Side-chain substitutions in a minibinder against a methyltransferase

The target is a class I SAM-dependent methyltransferase from Campylobacterales.

Target sequence: MSNIYHFYKIFFKKFNIKTISDVGCGDWQFSKNIDFSGISYTGYDVANFVITRNLKNFLAHNINFMCYDGDFDKVKDADLLICKDVLQHLDNDKISHFIANLPRFKYALIANDLLDSPSLNAQINTGQYRPLNLRKEPFNLSCEPVFWIKRMPKEPDICVMLWQNNK

Starting minibinder: GAEEAFERAVELFIRAARLVVRYVEEGGDVREVYEEFMRLFRRFLEAFRAYLEAMGGRPDPVHLNNLEARADNARLQAELLERELRR

In silico complex, binder last:
């Protein structure tokens, strides 16, 4: 876990990241340790109470938070889209809509539990859970693993995948 | 100049956001909160406009992203307060 913050610092410099939209920013207990110096960051979450607490605790000149209804069309264009531990709870139609929005960004870092499971990529009702591999059917997204967060034995590792806009 | 206008706009937004946080946590008269929020939001928009003028129509993309995101958030908060006021 400690090396993930260094990964972000190096990534932001390497890819000249100046603006970030973070979908499903949560209570910001992980992200508070990321160095966003020189970056305009906006975190989005559907839970108003979470956004209210983040505004109280973490609002800064370069850090903003916004409650939204889950519609990816409402997420602001940026150099980098971050989406950590969100898509695993969305039905496949919503994931397809997320993917359709990727061209609005230069890069995306998408983190999901990587688990070889019979339920992989299964259609679910939004709010449920299943593991995802966006590189496989039905999504077939051209993205690459770039960082792994190792967890306790018998827990799936978290894979951070990089999607790059080729246009 | 432009940097002063940018910082003014961000500070006004932060004051408006803190007002809403206090209202959510402590309650209060929603009409009074709405009126003060709208006063701060109008001043924010004036500072944003001043920033754009100082940059001669060529704003820094990072500053523009920041202020546009805050304007979107403030617009949403205004709508939510207005709905609560009408209840």
């Amino acid at each position: 876990m400690s090396n993930i913050y260094h990964f972000y610092k190096i990534f932001f410099k390497k890819f000249n990241i100046k603006t970030i939209s973070d979908v499903g920013c949560g209570d910001w207990q992980f992200s508070k340790n990321i160095d966003f110096s020189g970056i305009s960051y906006t975190g989005y979450d559907v839970a108003n109470f979470v956004i209210t607490r983040n505004l109280k605790n973490f609002l800064a000149h370069n850090i903003n938070f916004m409650c939204y209804d889950g519609d990816f069309d409402k997420v602001k264009d940026a150099d980098l889209l971050i989406c950590k531990d969100v898509l695993q709870h969305l039905d496949n139609d919503k994931i397809s809509h997320f993917i359709a929005n990727l061209p609005r960004f230069k890069y995306a870092l998408i983190a999901n539990d990587l688990l070889d499971s019979p339920s992989l990529n299964a259609q679910i009702n939004t709010g449920q859970y299943r593991p995802l591999n966006l590189r496989k059917e039905p999504f077939n997204l051209s993205c690459e693993p770039v960082f792994w967060i190792k967890r306790m034995p018998k827990e799936p590792d978290i894979c951070v995948m990089l999607w790059q806009n080729n246009k | 100049g432009a940097e002063e206008a940018f910082e003014r706009a961000v500070e006004l937004f932060i004051r408006a956001a803190r007002l809403v946080v206090r209202y959510v946590e402590e309650g209060g008269d929603v009409r009074e909160v709405y009126e003060e929020f709208m006063r701060l939001f109008r001043r924010f928009l004036e500072a944003f406009r001043a920033y754009l003028e100082a940059m001669g129509g060529r704003p820094d993309p990072v500053h523009l992203n920041n202020l546009e995101a805050r304007a979107d958030n403030a617009r949403l908060q205004a709508e939510l307060l207005e709905r609560e006021l009408r209840r």

All structures and binding effects here are computed, and none has been tested by experiment.

The first candidate combines Asn66→Arg and Asp72→Ile in the binder's third helix. Asn66 hydrogen-bonds to the backbone of target His61 and, through its own backbone, to target Ser40, while Asp72 rests against target Met66. The predicted call is much weaker binding. No reliable bound arrangement emerges. Arginine may be too long for the asparagine's site, but the two substitutions cannot be judged separately.

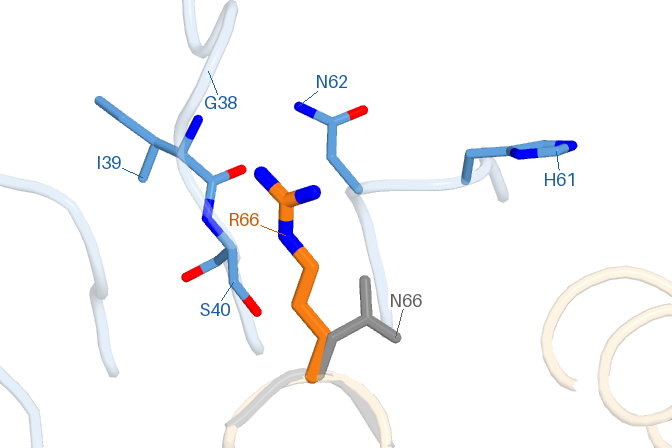
Asn66→Arg overlaid on the parent's pose, with the old side chain in gray, the new one in orange and target residues, including Ser40 and His61, in blue. Here and below, any dashes link polar atoms that lie close in one sampled model; the text counts only contacts that most of the models share.

Val10→Lys changes a first-helix residue that lies against target His61. When it is introduced into the parent sequence, predicted binding declines sharply. The binder can no longer be placed with confidence, perhaps because a long, charged side chain is costly in a small nonpolar contact.

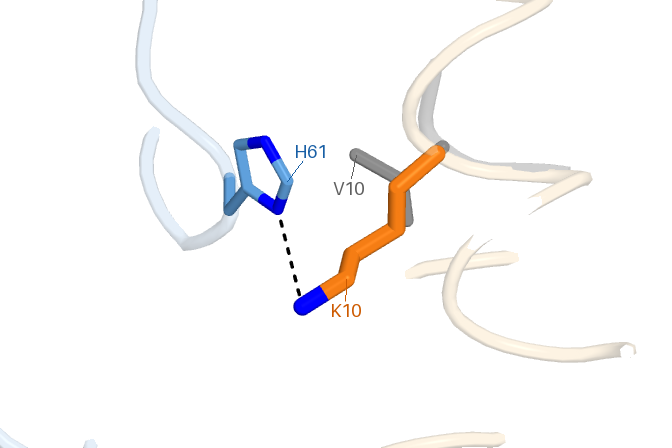
Val10→Lys beside target His61.

Asn66→Tyr puts an aromatic ring at the binder position that bonds to target Ser40 and His61. It seems to diminish modeled affinity greatly, and the binding geometry becomes uncertain. Tyrosine and arginine are both much larger than asparagine, which suggests that this site suits a compact polar residue.

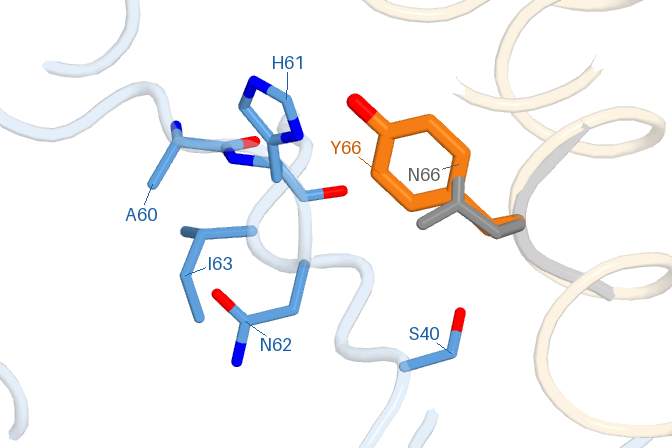
Asn66→Tyr overlaid on the parent's pose, near target Ser40, His61 and Asn62.

Ala69→Ile enlarges a third-helix residue that touches target Thr42. If it goes ahead, the parent sequence is expected to remain the better binder. Isoleucine reaches target Lys76 as well as Thr42, but despite some gains nearby, binder Asn65 and Asn66 lose hydrogen bonds to target Asp77 and Ser40, respectively. The branched side chain probably nudges the helix out of its best alignment.

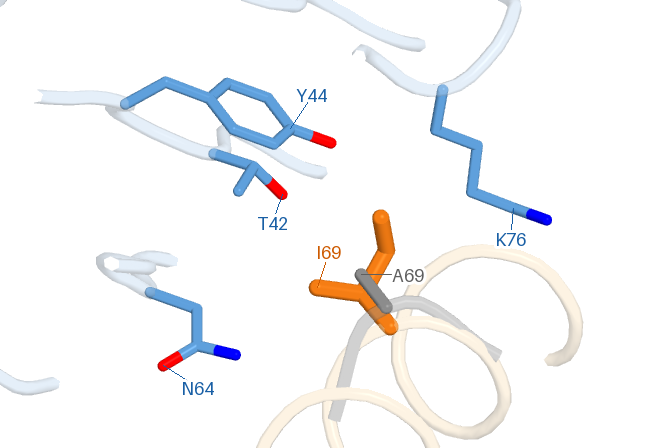
Ala69→Ile among target Thr42, Tyr44, Asn64 and Lys76.

Asp72→Leu makes the binder's contact with target Met66 nonpolar. The prediction is reduced binding. Leucine still meets Met66, so the contacts do not explain the decline, although the loss of negative charge near target Lys76 could matter.

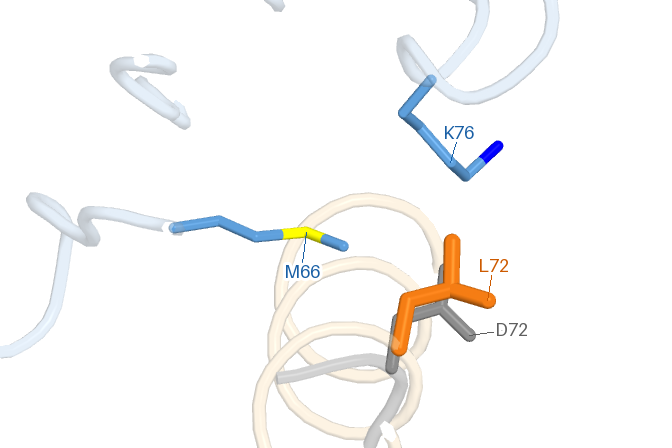
Asp72→Leu with target Met66 and Lys76.

The next candidate pairs Glu11→Gln, at a first-helix position with no lasting target contact, with Asp72→Asn, against target Met66. When both enter the parent sequence, computed binding declines. Gln11 makes no stable contact and Asn72 still touches Met66. Either substitution could be responsible, but a preference for negative charge would fit all the replacements of Asp72.

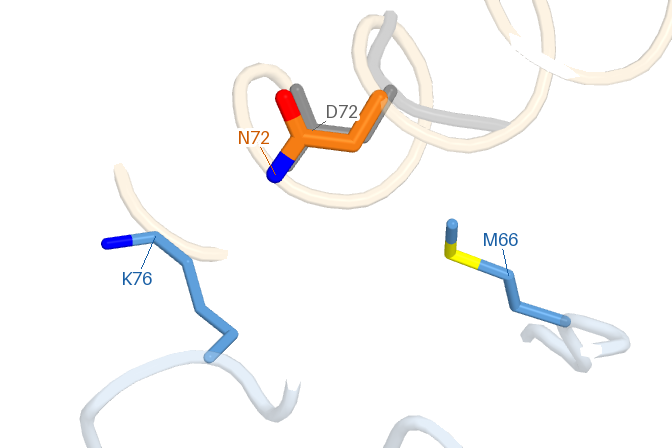
Asp72→Asn with target Met66 and Lys76.

Glu25→Trp replaces a first-helix residue that forms a salt bridge with target Lys56. It appears to lower predicted affinity. Tryptophan spreads across target Phe49, Thr52, Arg53 and Lys56, but the salt bridge is gone. On this positively charged patch, broader packing apparently does not repay the loss of a charge pair.

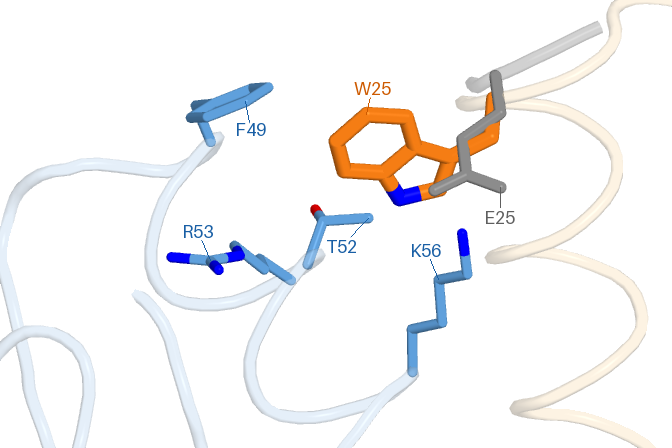
Glu25→Trp with target Phe49, Thr52, Arg53 and Lys56.

Phe13→Gln and Arg70→Leu alter the binder's first and third helices together. Both original residues touch target Asn64, and Arg70 also hydrogen-bonds to the backbone of target Ala60 and His61. If the pair goes ahead, the parent sequence is predicted to be by far the better binder. The candidate has no dependable docked position. Leucine's side chain cannot donate hydrogen bonds, a plausible cause, though Gln13 may contribute.

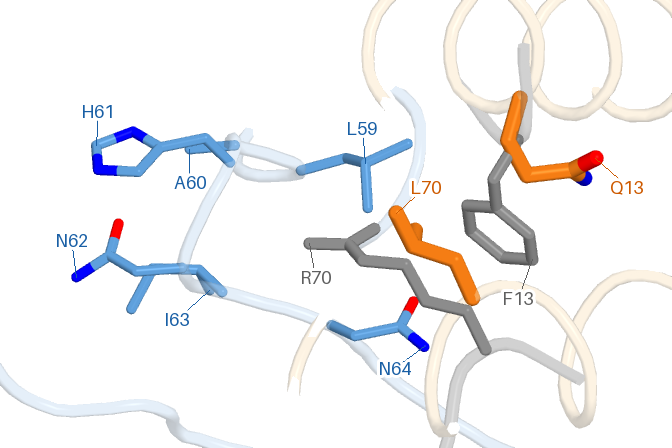
Arg70→Leu and Phe13→Gln beside the target segment from Leu59 to Asn64.

Glu68→Arg reverses the charge of a third-helix residue salt-bridged to target Lys76. The computed verdict is a large loss of binding. No convincing complex forms, most likely because an attraction has become a repulsion between two positive side chains.

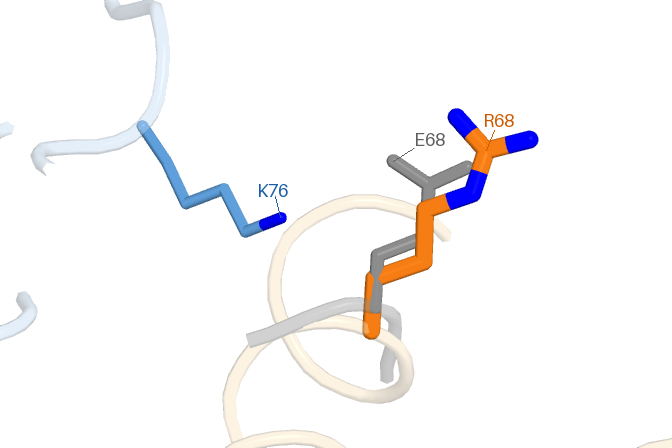
Glu68→Arg beside target Lys76.

Arg70→Pro replaces the binder arginine that bonds to the backbone of target Ala60 and His61. When it is introduced into the parent sequence, modeled binding falls steeply. The binder's placement is left unresolved. Proline cannot supply those hydrogen bonds and tends to distort helices, so both the contact and the fold may suffer.

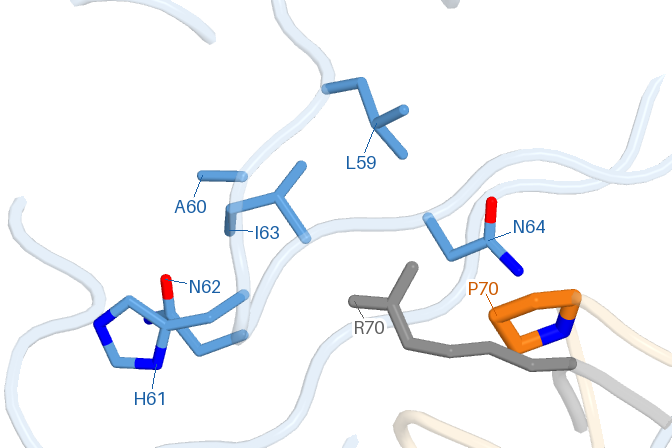
Arg70→Pro beside target residues Leu59 through Asn64.

Asn73→Gln lengthens a third-helix residue that touches target Met66 and hydrogen-bonds to the backbone of target Phe65. It seems to enhance predicted affinity. Glutamine keeps the Met66 contact but gives up the hydrogen bond, while binder Phe13 gains a contact with target Leu59. The extra methylene may let the helices settle more comfortably. Gln73 joins the parent sequence.

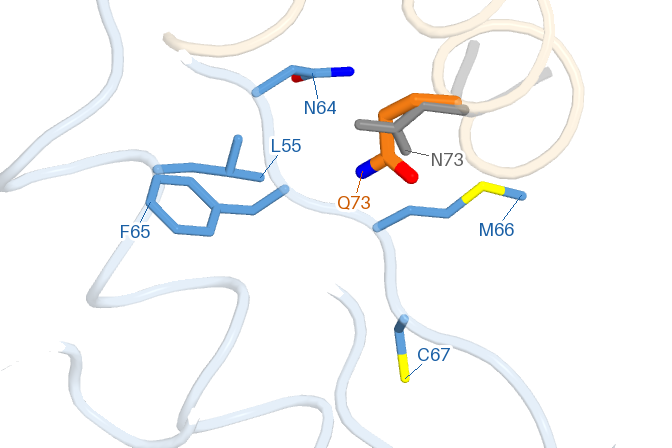
Asn73→Gln near target Leu55, Phe65 and Met66.

Val62→Tyr changes a residue near the start of the third helix that touches target Lys18. If it goes ahead, the parent sequence is expected to be outperformed. Tyrosine lies against target Gly38, Ile39, Ser40 and Asn62, and its ring probably covers a surface that valine is too short to span. Tyr62 is carried forward with Gln73.

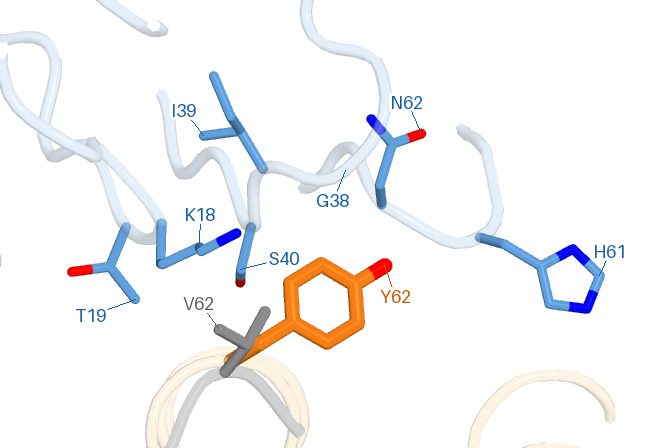
Val62→Tyr with target Lys18, Gly38, Ile39, Ser40 and Asn62.

Glu25→Arg comes with Pro61→Ala. Binder Glu25 pairs with target Lys56, whereas Pro61, in a binder loop, only grazes target Thr19. The predicted call is greatly reduced binding. Neither new residue holds a target contact, and binder Glu7 and Ala69 lose interactions too. Losing the salt bridge is a likely cause, consistent with the tryptophan result, but a more flexible loop could add to the damage.

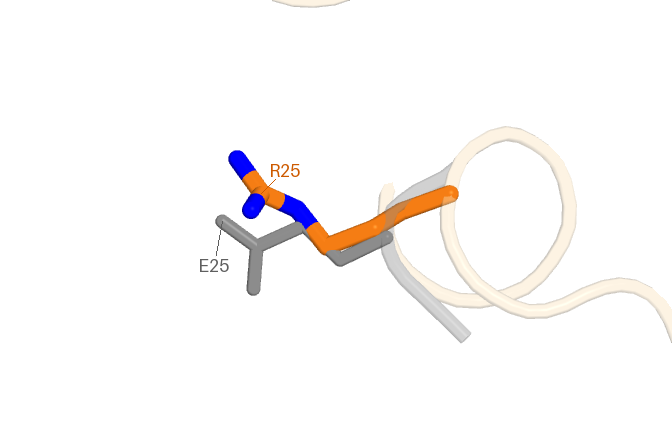
Glu25→Arg with the parent overlaid on the candidate's pose and no target residue near enough to draw.

Arg42→Glu reverses a charge in the binder's second helix, at a position with no persistent target contact. When it enters the parent sequence, predicted binding holds about steady. Glutamate does not engage the target either, which probably explains the tolerance. The parent keeps Arg42.

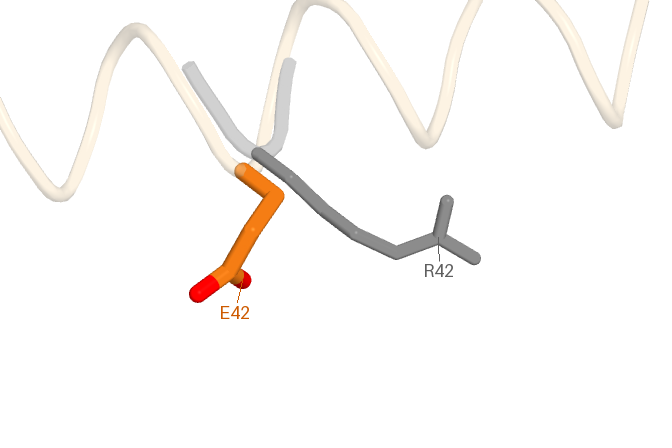
Arg42→Glu, with no target residue near enough to draw.

Phe13→His and Arg70→Lys are tried together. Binder Phe13 now touches target Leu59 and Asn64, while Arg70 touches Asn64 and bonds to the backbone of target Ala60 and His61. The pair appears to raise modeled affinity. His13 only brushes Leu59 and Asn64. Lys70 keeps the His61 bond, drops the one to Ala60 and hydrogen-bonds to Asn64. Target Asn64 also gains a hydrogen bond from binder Asn66, and trades its bond to the backbone of binder Ala69 for packing. Unlike leucine or proline, lysine remains a positively charged donor, which may support this rearranged network, though neither substitution can be credited alone. Both join the parent sequence.

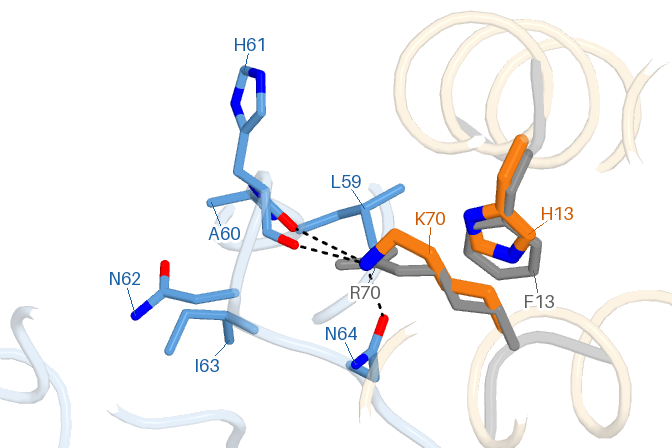
Arg70→Lys and Phe13→His near target Leu59, His61 and Asn64.

Tyr62→Asp is combined with Asn65→Leu in the third helix. Binder Tyr62 covers the patch around target Gly38, while Asn65 has contacts that include target Thr19 and hydrogen bonds to target Ser40 and the Asp77 backbone. If these substitutions go ahead, the parent sequence is predicted to bind far better than the candidate. Asp62 makes only a backbone hydrogen bond to Ser40, and Leu65 keeps only the Thr19 contact. Binder Asn66 loses its Ser40 bond, and target Lys76 switches its salt bridge from binder Glu68 to Asp72. Removing the ring and the polar amide together probably loosens this end of the helix.

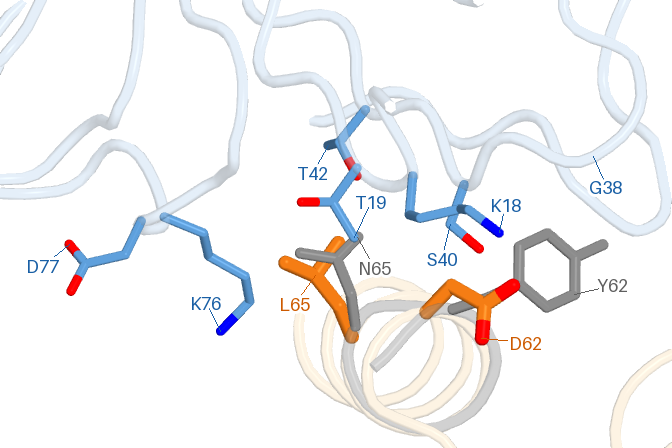
Asn65→Leu and Tyr62→Asp near target Thr19, Gly38, Ser40, Lys76 and Asp77.

The best design overall carries Phe13→His, Val62→Tyr, Arg70→Lys and Asn73→Gln. Its interface is modeled with confidence, and it is predicted to bind far better than the starting minibinder.

Final sequence: GAEEAFERAVELHIRAARLVVRYVEEGGDVREVYEEFMRLFRRFLEAFRAYLEAMGGRPDPYHLNNLEAKADQARLQAELLERELRR

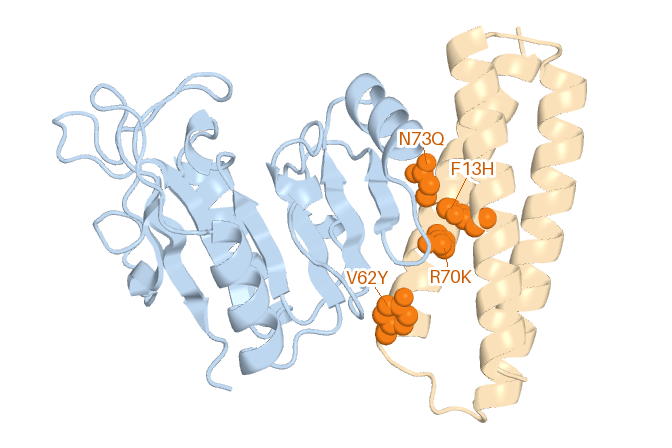
The final complex, with the target in pale blue, the binder in pale orange and the substituted side chains as orange spheres.

Against this target, the predictions favor a largely polar interface carried by the binder's third helix. That helix does best with an aromatic ring at position 62, compact hydrogen-bonding asparagines at 65 and 66, a small residue at 69 and a positive donor at 70, preferably lysine accompanied by His13. Asp72, Gln73 and Leu76 gather around target Met66. In the first helix, nonpolar Val10, Ile14 and Val21 supply supporting contacts, and Glu7 hydrogen-bonds to target His61. Acidic side chains are favored at binder positions 25 and 68, opposite target Lys56 and Lys76.

The predictions argue against removing the negative charges at binder positions 25, 68 and probably 72, adding bulk at 66 or 69, placing lysine at 10 or proline at 70, and giving up Tyr62 and Asn65 together. A larger side chain appears most useful where it covers new target surface while leaving the salt bridges and the hydrogen bonds around target Ser40 and His61 intact.